Biochemist: A phenylalanine on one of the target's strands is touched by both a strand and a helix of this 78-residue minibinder. The target is an EVE domain-containing protein from a Bacteroidales bacterium.

The target sequence is MDHLIFLEETWKEIEEILLGNKTMIIQGFDETNEPHWEIAKGDVLYFAYNGGKNDIRARAVAGSVFHSRKLSKEESYELIIRNQDKLMLPDDLFYRWAGKKHLLLIGLSKIEPFETEAGHAIDPRQISA

The starting binder is GKISIIKQGGLEVTEKKPDQAAVLLMQIAEYRGLSYLELYFIMANAVKELKEKGASEKEIEFYEKVAERILEEVKKQQ

In silico complex, binder last:
């Protein structure tokens, strides 16, 4: 299954992924009926910046998938702290997810730059209708 | 082949995404060797599945707008 993942350019997360420094992504939610990732091991992930240039920047494979049980606030913080060497969350993102009752942690493998020039790049301006 | 759209940051930082998402999904389709018509059917099926599992109206509408934008591009190619 393929997934389009939007990250925030403010923290340059895709650059950290491409450098090999960030090897894990995270989502947190409090209620199980909230929209959340449905990613399985082996799924393909395509990364773009939200509101940025309309280009796919990187491609990876979900190498591991961890769905937490319902967590206490303290357990939520601990789980993120324990994985921070892979997550590389800046303070703003750390506090966005820390304390969420459910955490989803996706380990990234086969990280590659996404290159569209070999085939044919779609100019975002050409998609205006 | 299912495609889903995933947001980081609790969604409050995301605005005007259907047009951007459609453009990016068409790049994925070209990379995968899928036609835009095939992509449209994938997204239309995603809308159907969201409705069946009782997703929010906001999420369903987002996917509908993405599918509509892809269909507009399909029509231009005909």
């Amino acid at each position: 299954m393929d997934h389009l993942i939007f990250l925030e350019e403010t923290w340059k997360e895709i650059e950290e992924i491409l450098l090999g420094n960030k090897t894990m992504i995270i989502q947190g939610f409090d209620e199980t009926n909230e929209p959340h990732w449905e990613i399985a091991k082996g799924d393909v992930l395509y990364f773009a910046y939200n509101g940025g240039k309309n280009d796919i920047r990187a491609r990876a494979v979900a190498g591991s998938v961890f769905h937490s049980r319902k967590l206490s606030k303290e357990e939520s913080y601990e789980l993120i702290i324990r994985n921070q060497d892979k997550l590389m969350l800046p303070d703003d993102l750390f506090y966005r997810w820390a304390g969420k009752k459910h955490l989803l942690l996706i380990g990234l493998s086969k990280i590659e730059p996404f290159e569209t020039e070999a085939g044919h790049a779609i100019d975002p301006r050409q998609i205006s209708a | 082949g299912k495609i889903s759209i995933i947001k980081q940051g609790g969604l409050e930082v995301t605005e005007k995404k259907p047009d951007q998402a459609a453009v990016l999904l068409m790049q994925i389709a070209e990379y995968r060797g899928l036609s835009y018509l095939e992509l449209y059917f994938i997204m239309a099926n995603a809308v159907k599945e969201l409705k069946e599992k009782g997703a929010s109206e906001k999420e369903i509408e987002f996917y509908e707008k993405v599918a509509e934008r892809i269909l507009e591009e399909v029509k231009k190619q005909q």

Structural biologist: That is target F6. The binder's first strand pairs with the strand carrying it, while its first helix covers target L4, F6 and I56. Every structure and binding outcome here is computed, not measured.

Biochemist: Binder I3, on that first strand, grazes target M1 and D2. On the first helix, binder Q27 hydrogen-bonds to the backbone of target N54 and I56. Does I3H/Q27E improve recognition?

Structural biologist: No, predicted recognition worsens sharply, and no reliable complex emerges. Glutamate lacks glutamine's hydrogen-bond donor, which may matter against backbone, though I3H could contribute.

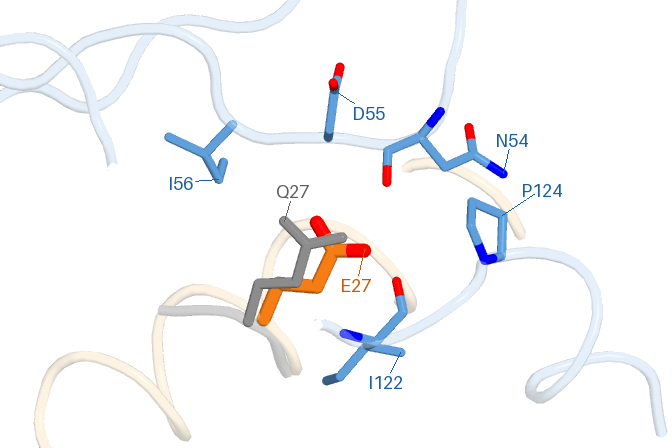
Q27E, overlaid on the earlier pose near target N54, D55 and I56, with the old side chain gray, the new orange and target residues blue. The close-ups each come from a single predicted structure, whose polar contacts are dashed; the text follows the consensus of the predictions, so the two can differ.

Biochemist: Binder I6 pairs with the target strand and nestles against target H3, I5, W37 and I39. Binder R32 forms a salt bridge with target D2. Is I6M/R32P beneficial, detrimental or neutral?

Structural biologist: Strongly detrimental in the prediction, with no trustworthy placement. Proline cannot make that bridge and probably distorts the first helix, while methionine may fit less snugly.

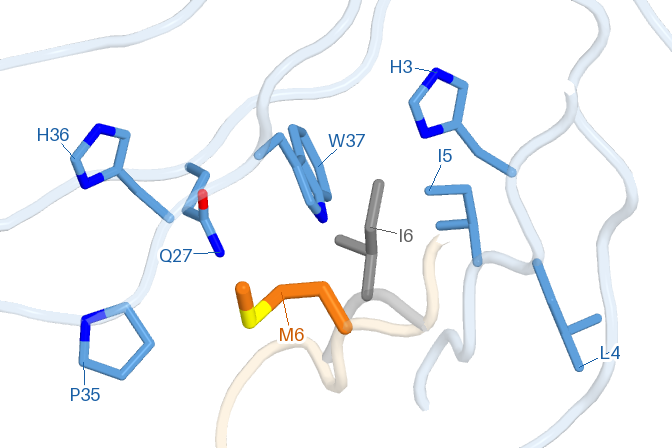
I6M beside target H3, I5 and W37.

Biochemist: Binder E12, in a loop, has no lasting contact, while helical I28 rests on target L4, Y46 and I56. What does E12K/I28R do to complex formation?

Structural biologist: It is predicted to be heavily disfavoured. The binder finds no convincing position, plausibly because arginine brings charge into a hydrophobic patch.

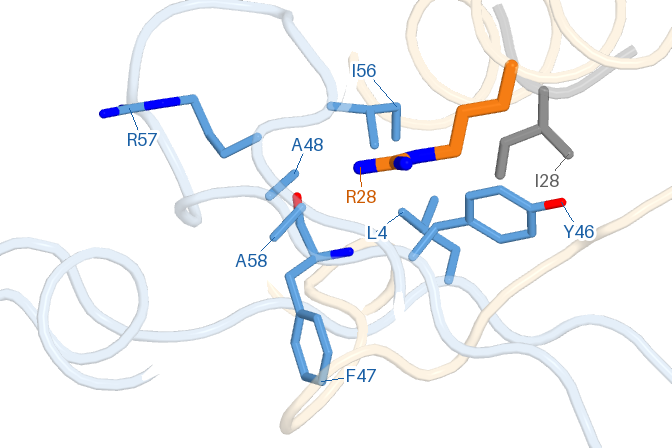
I28R, overlaid on the earlier pose near target L4, Y46 and I56.

Biochemist: Early in that helix, binder D19 makes no stable contact. Binder Q20 touches target F6 and hydrogen-bonds to the backbone of target Y49 and G51. Does D19N/Q20N compromise binding?

Structural biologist: No, it is predicted to roughly match the current lead, which remains the starting design. Binder N19 stays uninvolved, and N20 touches and hydrogen-bonds to target N54, perhaps offsetting the lost contacts.

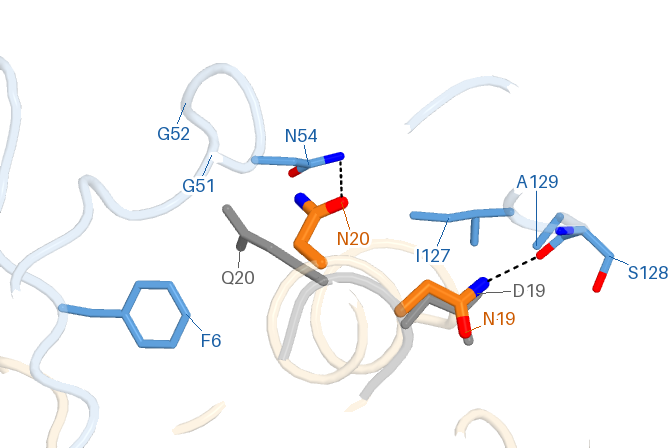
D19N/Q20N near target F6, G51 and N54.

Biochemist: Terminal binder G1 has no steady partner, and Q8, in the loop after the strand, leans on target L7 and W97. Is G1H/Q8E good or bad for binding?

Structural biologist: Good, by prediction, and this mutant becomes the current lead. Binder H1 hydrogen-bonds to target D2. Binder E8 keeps the packing and adds backbone pairing with target F6, despite the like charge of nearby target E13. Securing both ends of the strand may explain the gain, but neither replacement is tested alone.

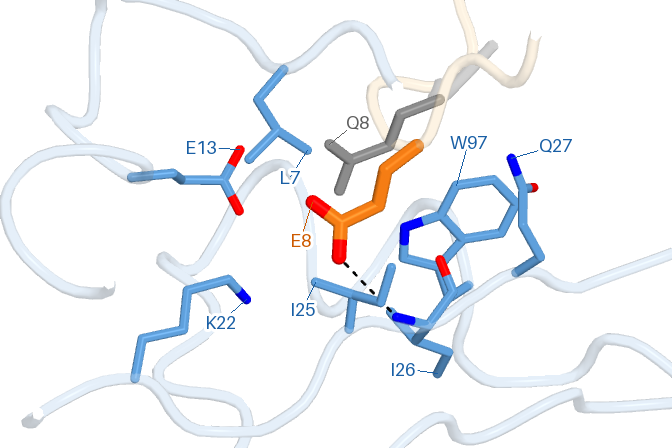
Q8E among target L7, E13 and W97.

Biochemist: Binder Y31, late in the first helix, contacts target Y46, R59 and F114, hydrogen-bonding to the arginine. Binder F41, on the second helix, has no regular contact. Is Y31D/F41E likely to be harmful?

Structural biologist: No, it is predicted to be neutral, and is not kept. Binder D31 still touches both rings, hydrogen-bonds to target Y46 and forms a salt bridge with target R59, possibly compensating for its smaller surface. Binder E41 stays out of the interface.

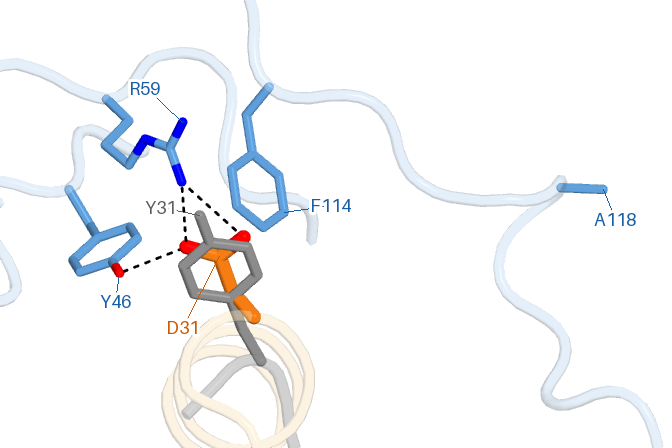
Y31D beside target Y46, R59 and F114.

Biochemist: On the strand, binder K7 touches target F6 and makes a backbone hydrogen bond to target Q27. Binder Y31 still meets target Y46, R59 and F114. Does K7S/Y31H improve recognition?

Structural biologist: Yes, predicted recognition improves, and both replacements join G1H/Q8E in the current lead. Binder S7 keeps the backbone bond, and H31 keeps target Y46 and F114. Neither gains a partner, so the benefit may be indirect: binder I6 regains target I5, and binder E8 reaches target L93 and the backbone of target E8.

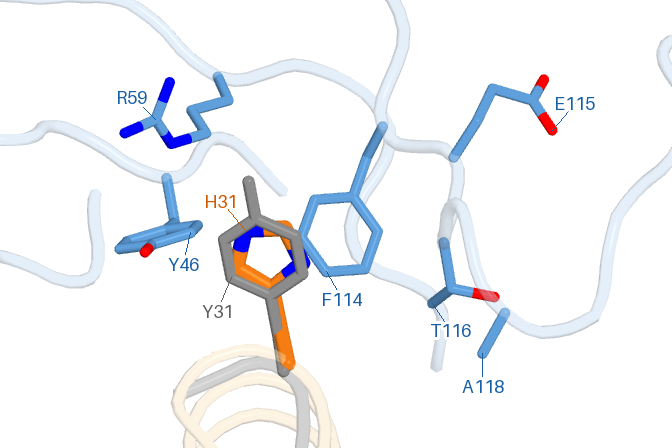
Y31H beside target Y46, R59 and F114.

Biochemist: Binder I5, mid-strand, lies against target F6, and binder K53, on the second helix, against target H36. Which label fits I5F/K53H: beneficial, detrimental or neutral?

Structural biologist: Detrimental, by a large predicted margin. Binder F5 meets target L4 instead, H53 only brushes target H36, and binder E8 loses target L93. The bulky ring may shift the strand and its loop.

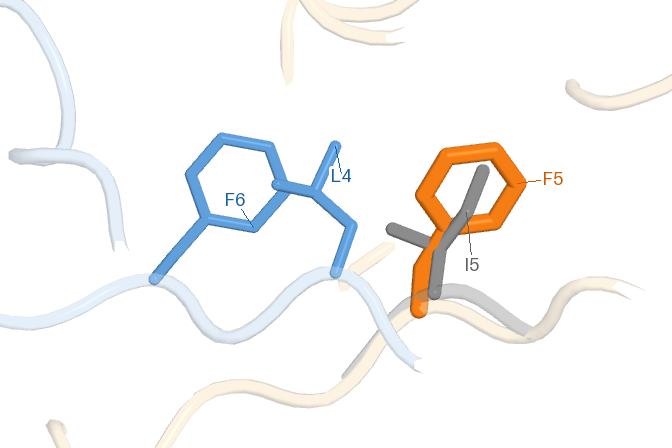
I5F next to target L4 and F6.

Biochemist: Binder L24, on the first helix, sits in a pocket of target L4, F6, A48, N54, D55 and I56. Binder R32 pairs with target D2. How does L24F/R32K affect complex formation?

Structural biologist: It is predicted to be strongly disfavoured. Binder F24 keeps the same neighbours and K32 keeps the salt bridge, but binder Q20 loses target F6 and Y49. Perhaps the larger ring pushes the helix out of position.

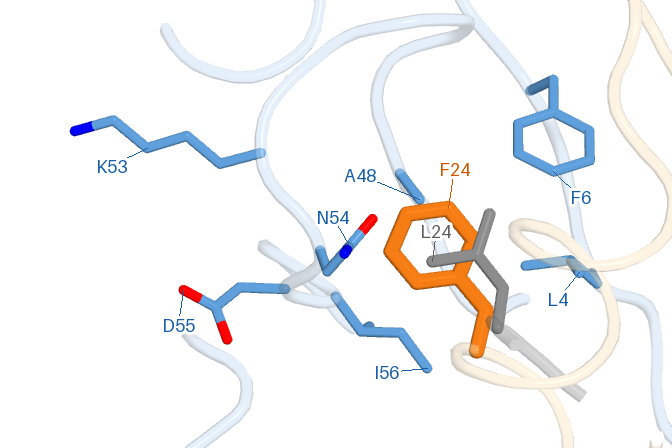
L24F among target L4, F6, A48 and I56.

Biochemist: Binder E8 touches target L7, L93 and W97, with hydrogen bonds involving backbone to target F6, E8 and R96. Helical binder L25 touches target L4. Does E8D/L25F compromise binding?

Structural biologist: Yes, severely, in the prediction. Binder F25 still meets target L4, but D8 merely skims target W97, and binder I6 loses its backbone pairing with target F6. Aspartate keeps the charge, so reach may be what matters, although the added ring could also interfere.

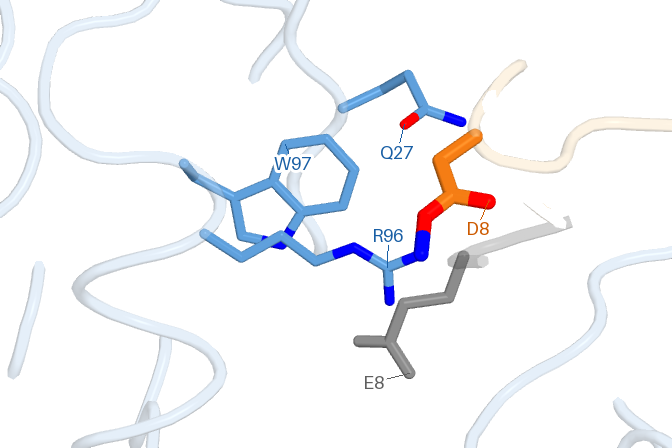
E8D near target Q27, R96 and W97, with the old binder overlaid on the new pose.

Biochemist: Binder L24 occupies its pocket, and binder Q27 bonds to the backbone of target N54 and I56. Is L24Y/Q27R good or bad?

Structural biologist: Very bad for predicted binding. Binder Y24 adds a hydrogen bond to target N54's backbone, and R27 trades the backbone bonds for a salt bridge with target D55. Binder Q20 again loses target F6 and Y49, suggesting that a ring crowds this pocket.

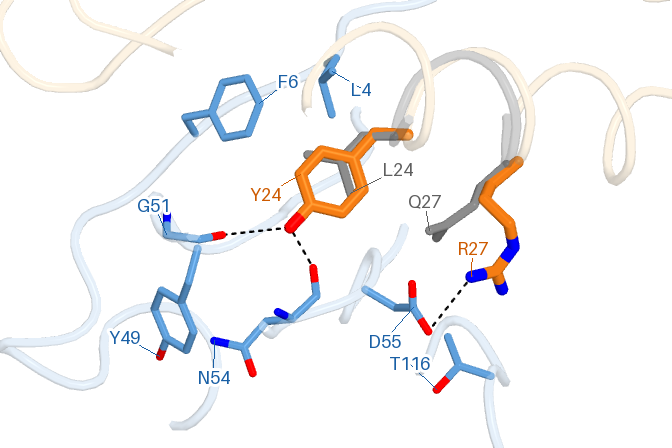
L24Y/Q27R near target F6, Y49, N54 and D55.

Biochemist: Binder I6 now contacts target H3, I5, Q27, W37 and I39, and binder I28 covers target L4, Y46 and I56. Is I6V/I28V likely to be harmful?

Structural biologist: Yes, binding is expected to weaken. Binder V6 preserves strand pairing but loses target H3, Q27 and I39, while V28 loses target L4. Each valine is a carbon smaller and probably leaves space unfilled.

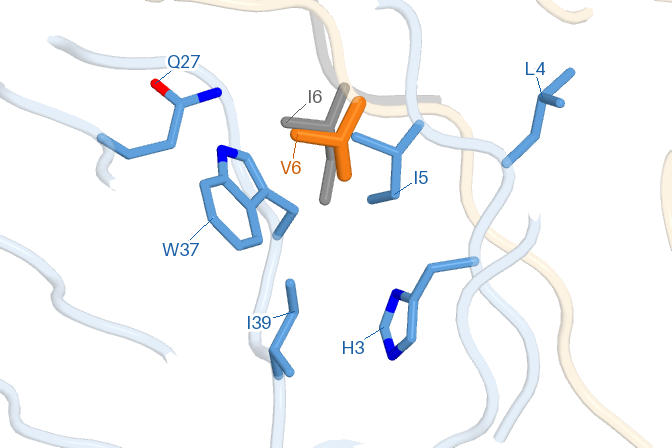
I6V among target H3, I5, Q27, W37 and I39.

Biochemist: Binder L50, on the second helix, hardly reaches target H36, whereas binder L24 is surrounded by its pocket. Does L24A/L50I improve recognition?

Structural biologist: No, modelled recognition worsens. Binder I50 settles against target H36, but A24 retains only target L4. The emptied pocket likely outweighs that gain.

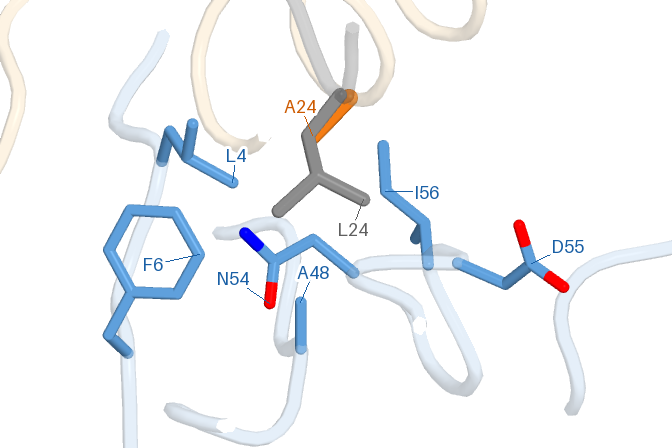
L24A among target L4, F6, A48 and I56.

Biochemist: Binder A55, in a loop, rests against target H36, and L24 against target L4, F6 and their neighbours. Is L24R/A55M beneficial, detrimental or neutral?

Structural biologist: It is predicted to be highly detrimental, with no dependable bound arrangement. Burying arginine's charge in the leucine pocket is the likeliest cause, though I cannot separate it from A55M.

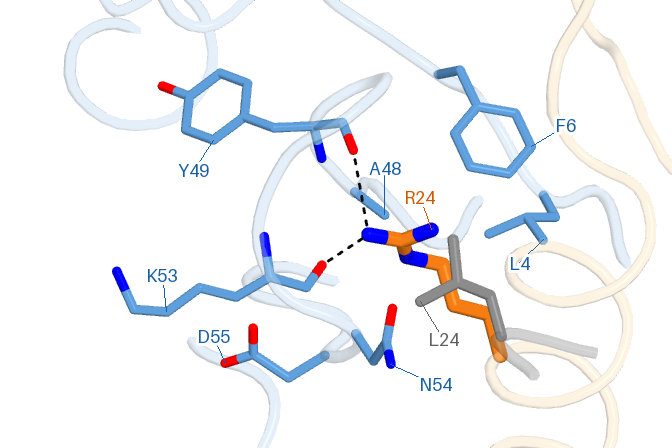
L24R near target L4, F6, N54 and D55.

Biochemist: Binder K2 touches target M1 and pairs with the backbone of target D2, which is also binder R32's salt-bridge partner. What does K2N/R32L do to complex formation?

Structural biologist: It is predicted to be disfavoured. Binder N2 keeps target M1 but loses the pairing, and L32 only grazes target D2 and Y46. The looser hold on that aspartate probably accounts for it.

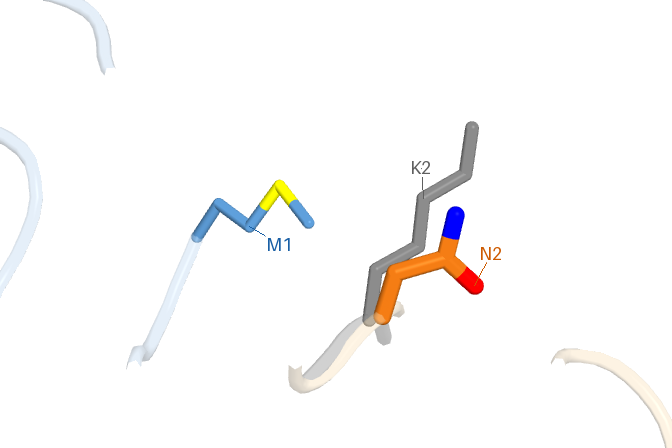
K2N beside target M1.

Biochemist: Binder H31 lies against target Y46 and F114, and binder K53 against target H36. Does H31W/K53Y compromise binding?

Structural biologist: No, predicted binding about matches the current lead, which stays. Binder W31 adds target R59, while Y53 touches target P35 and H36 and hydrogen-bonds to target E34's backbone. Losses may cancel these gains, since binder I6 leaves target W37 and binder E8 leaves target L93.

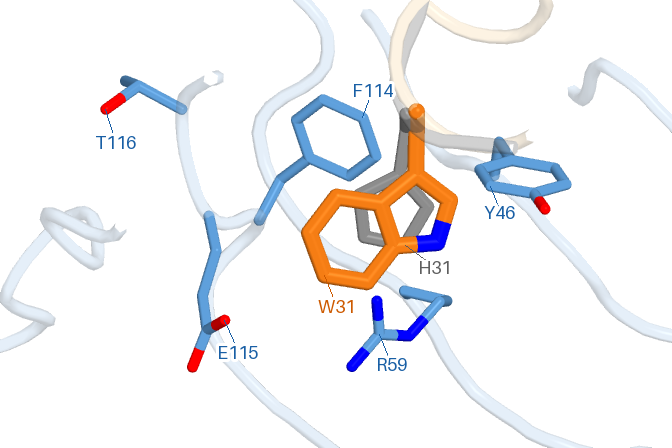
H31W beside target Y46, R59 and F114.

Biochemist: Binder L24 fills its pocket and shares target L4 with binder L25. Is L24I/L25R likely to be harmful?

Structural biologist: Yes, the predicted harm is large. Binder I24 loses target A48 and D55, while R25 still lies against target L4. Altered branching, charge beside a hydrophobic residue, or both could be responsible.

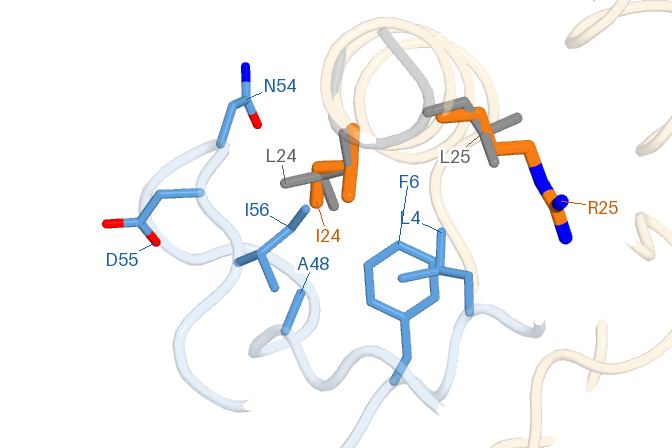
L24I/L25R near target L4, F6, A48 and D55.

Biochemist: Which design comes out best overall?

Structural biologist: The one carrying G1H/K7S/Q8E/Y31H, which has a confidently modelled interface and is predicted to bind better than the start.

Its sequence is HKISIISEGGLEVTEKKPDQAAVLLMQIAEHRGLSYLELYFIMANAVKELKEKGASEKEIEFYEKVAERILEEVKKQQ

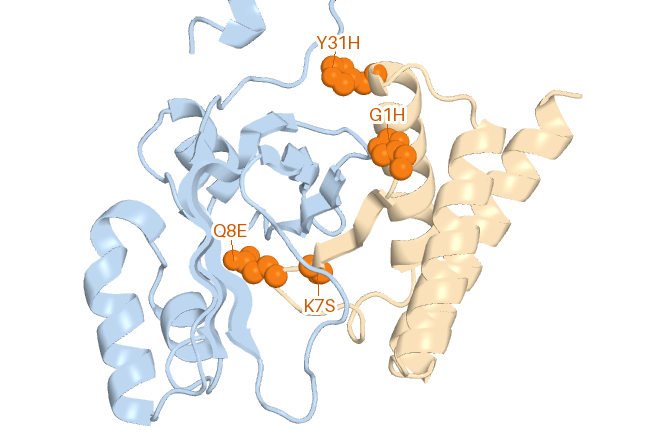
The final complex, with the target pale blue, the binder pale orange and the side chains of G1H/K7S/Q8E/Y31H as orange spheres.

Biochemist: So what does this target want from a binder?

Structural biologist: The replacements come in pairs, so individual preferences are inferences. The predictions favour a binder strand paired with target D2, L4 and F6, with isoleucines at binder positions 5 and 6. Position 8 needs enough length to reach target L7 and W97, and does best as glutamate, together with histidine at 1.

On the binder's helix, they favour leucines at 24 and 25 and isoleucine at 28 over the hydrophobic patch, glutamine at 27 for the target backbone, and arginine at 32 for target D2. Positions 20 and 31 appear more tolerant, with histidine at 31 doing best alongside serine at 7.

They argue against rings at binder positions 5, 24 and 25, charge at 24, 25, 27 or 28, proline in the helix, and shorter side chains at 6, 8, 24 or 28. Above all, they favour keeping binder L24, since every mutant that replaces it fares worse.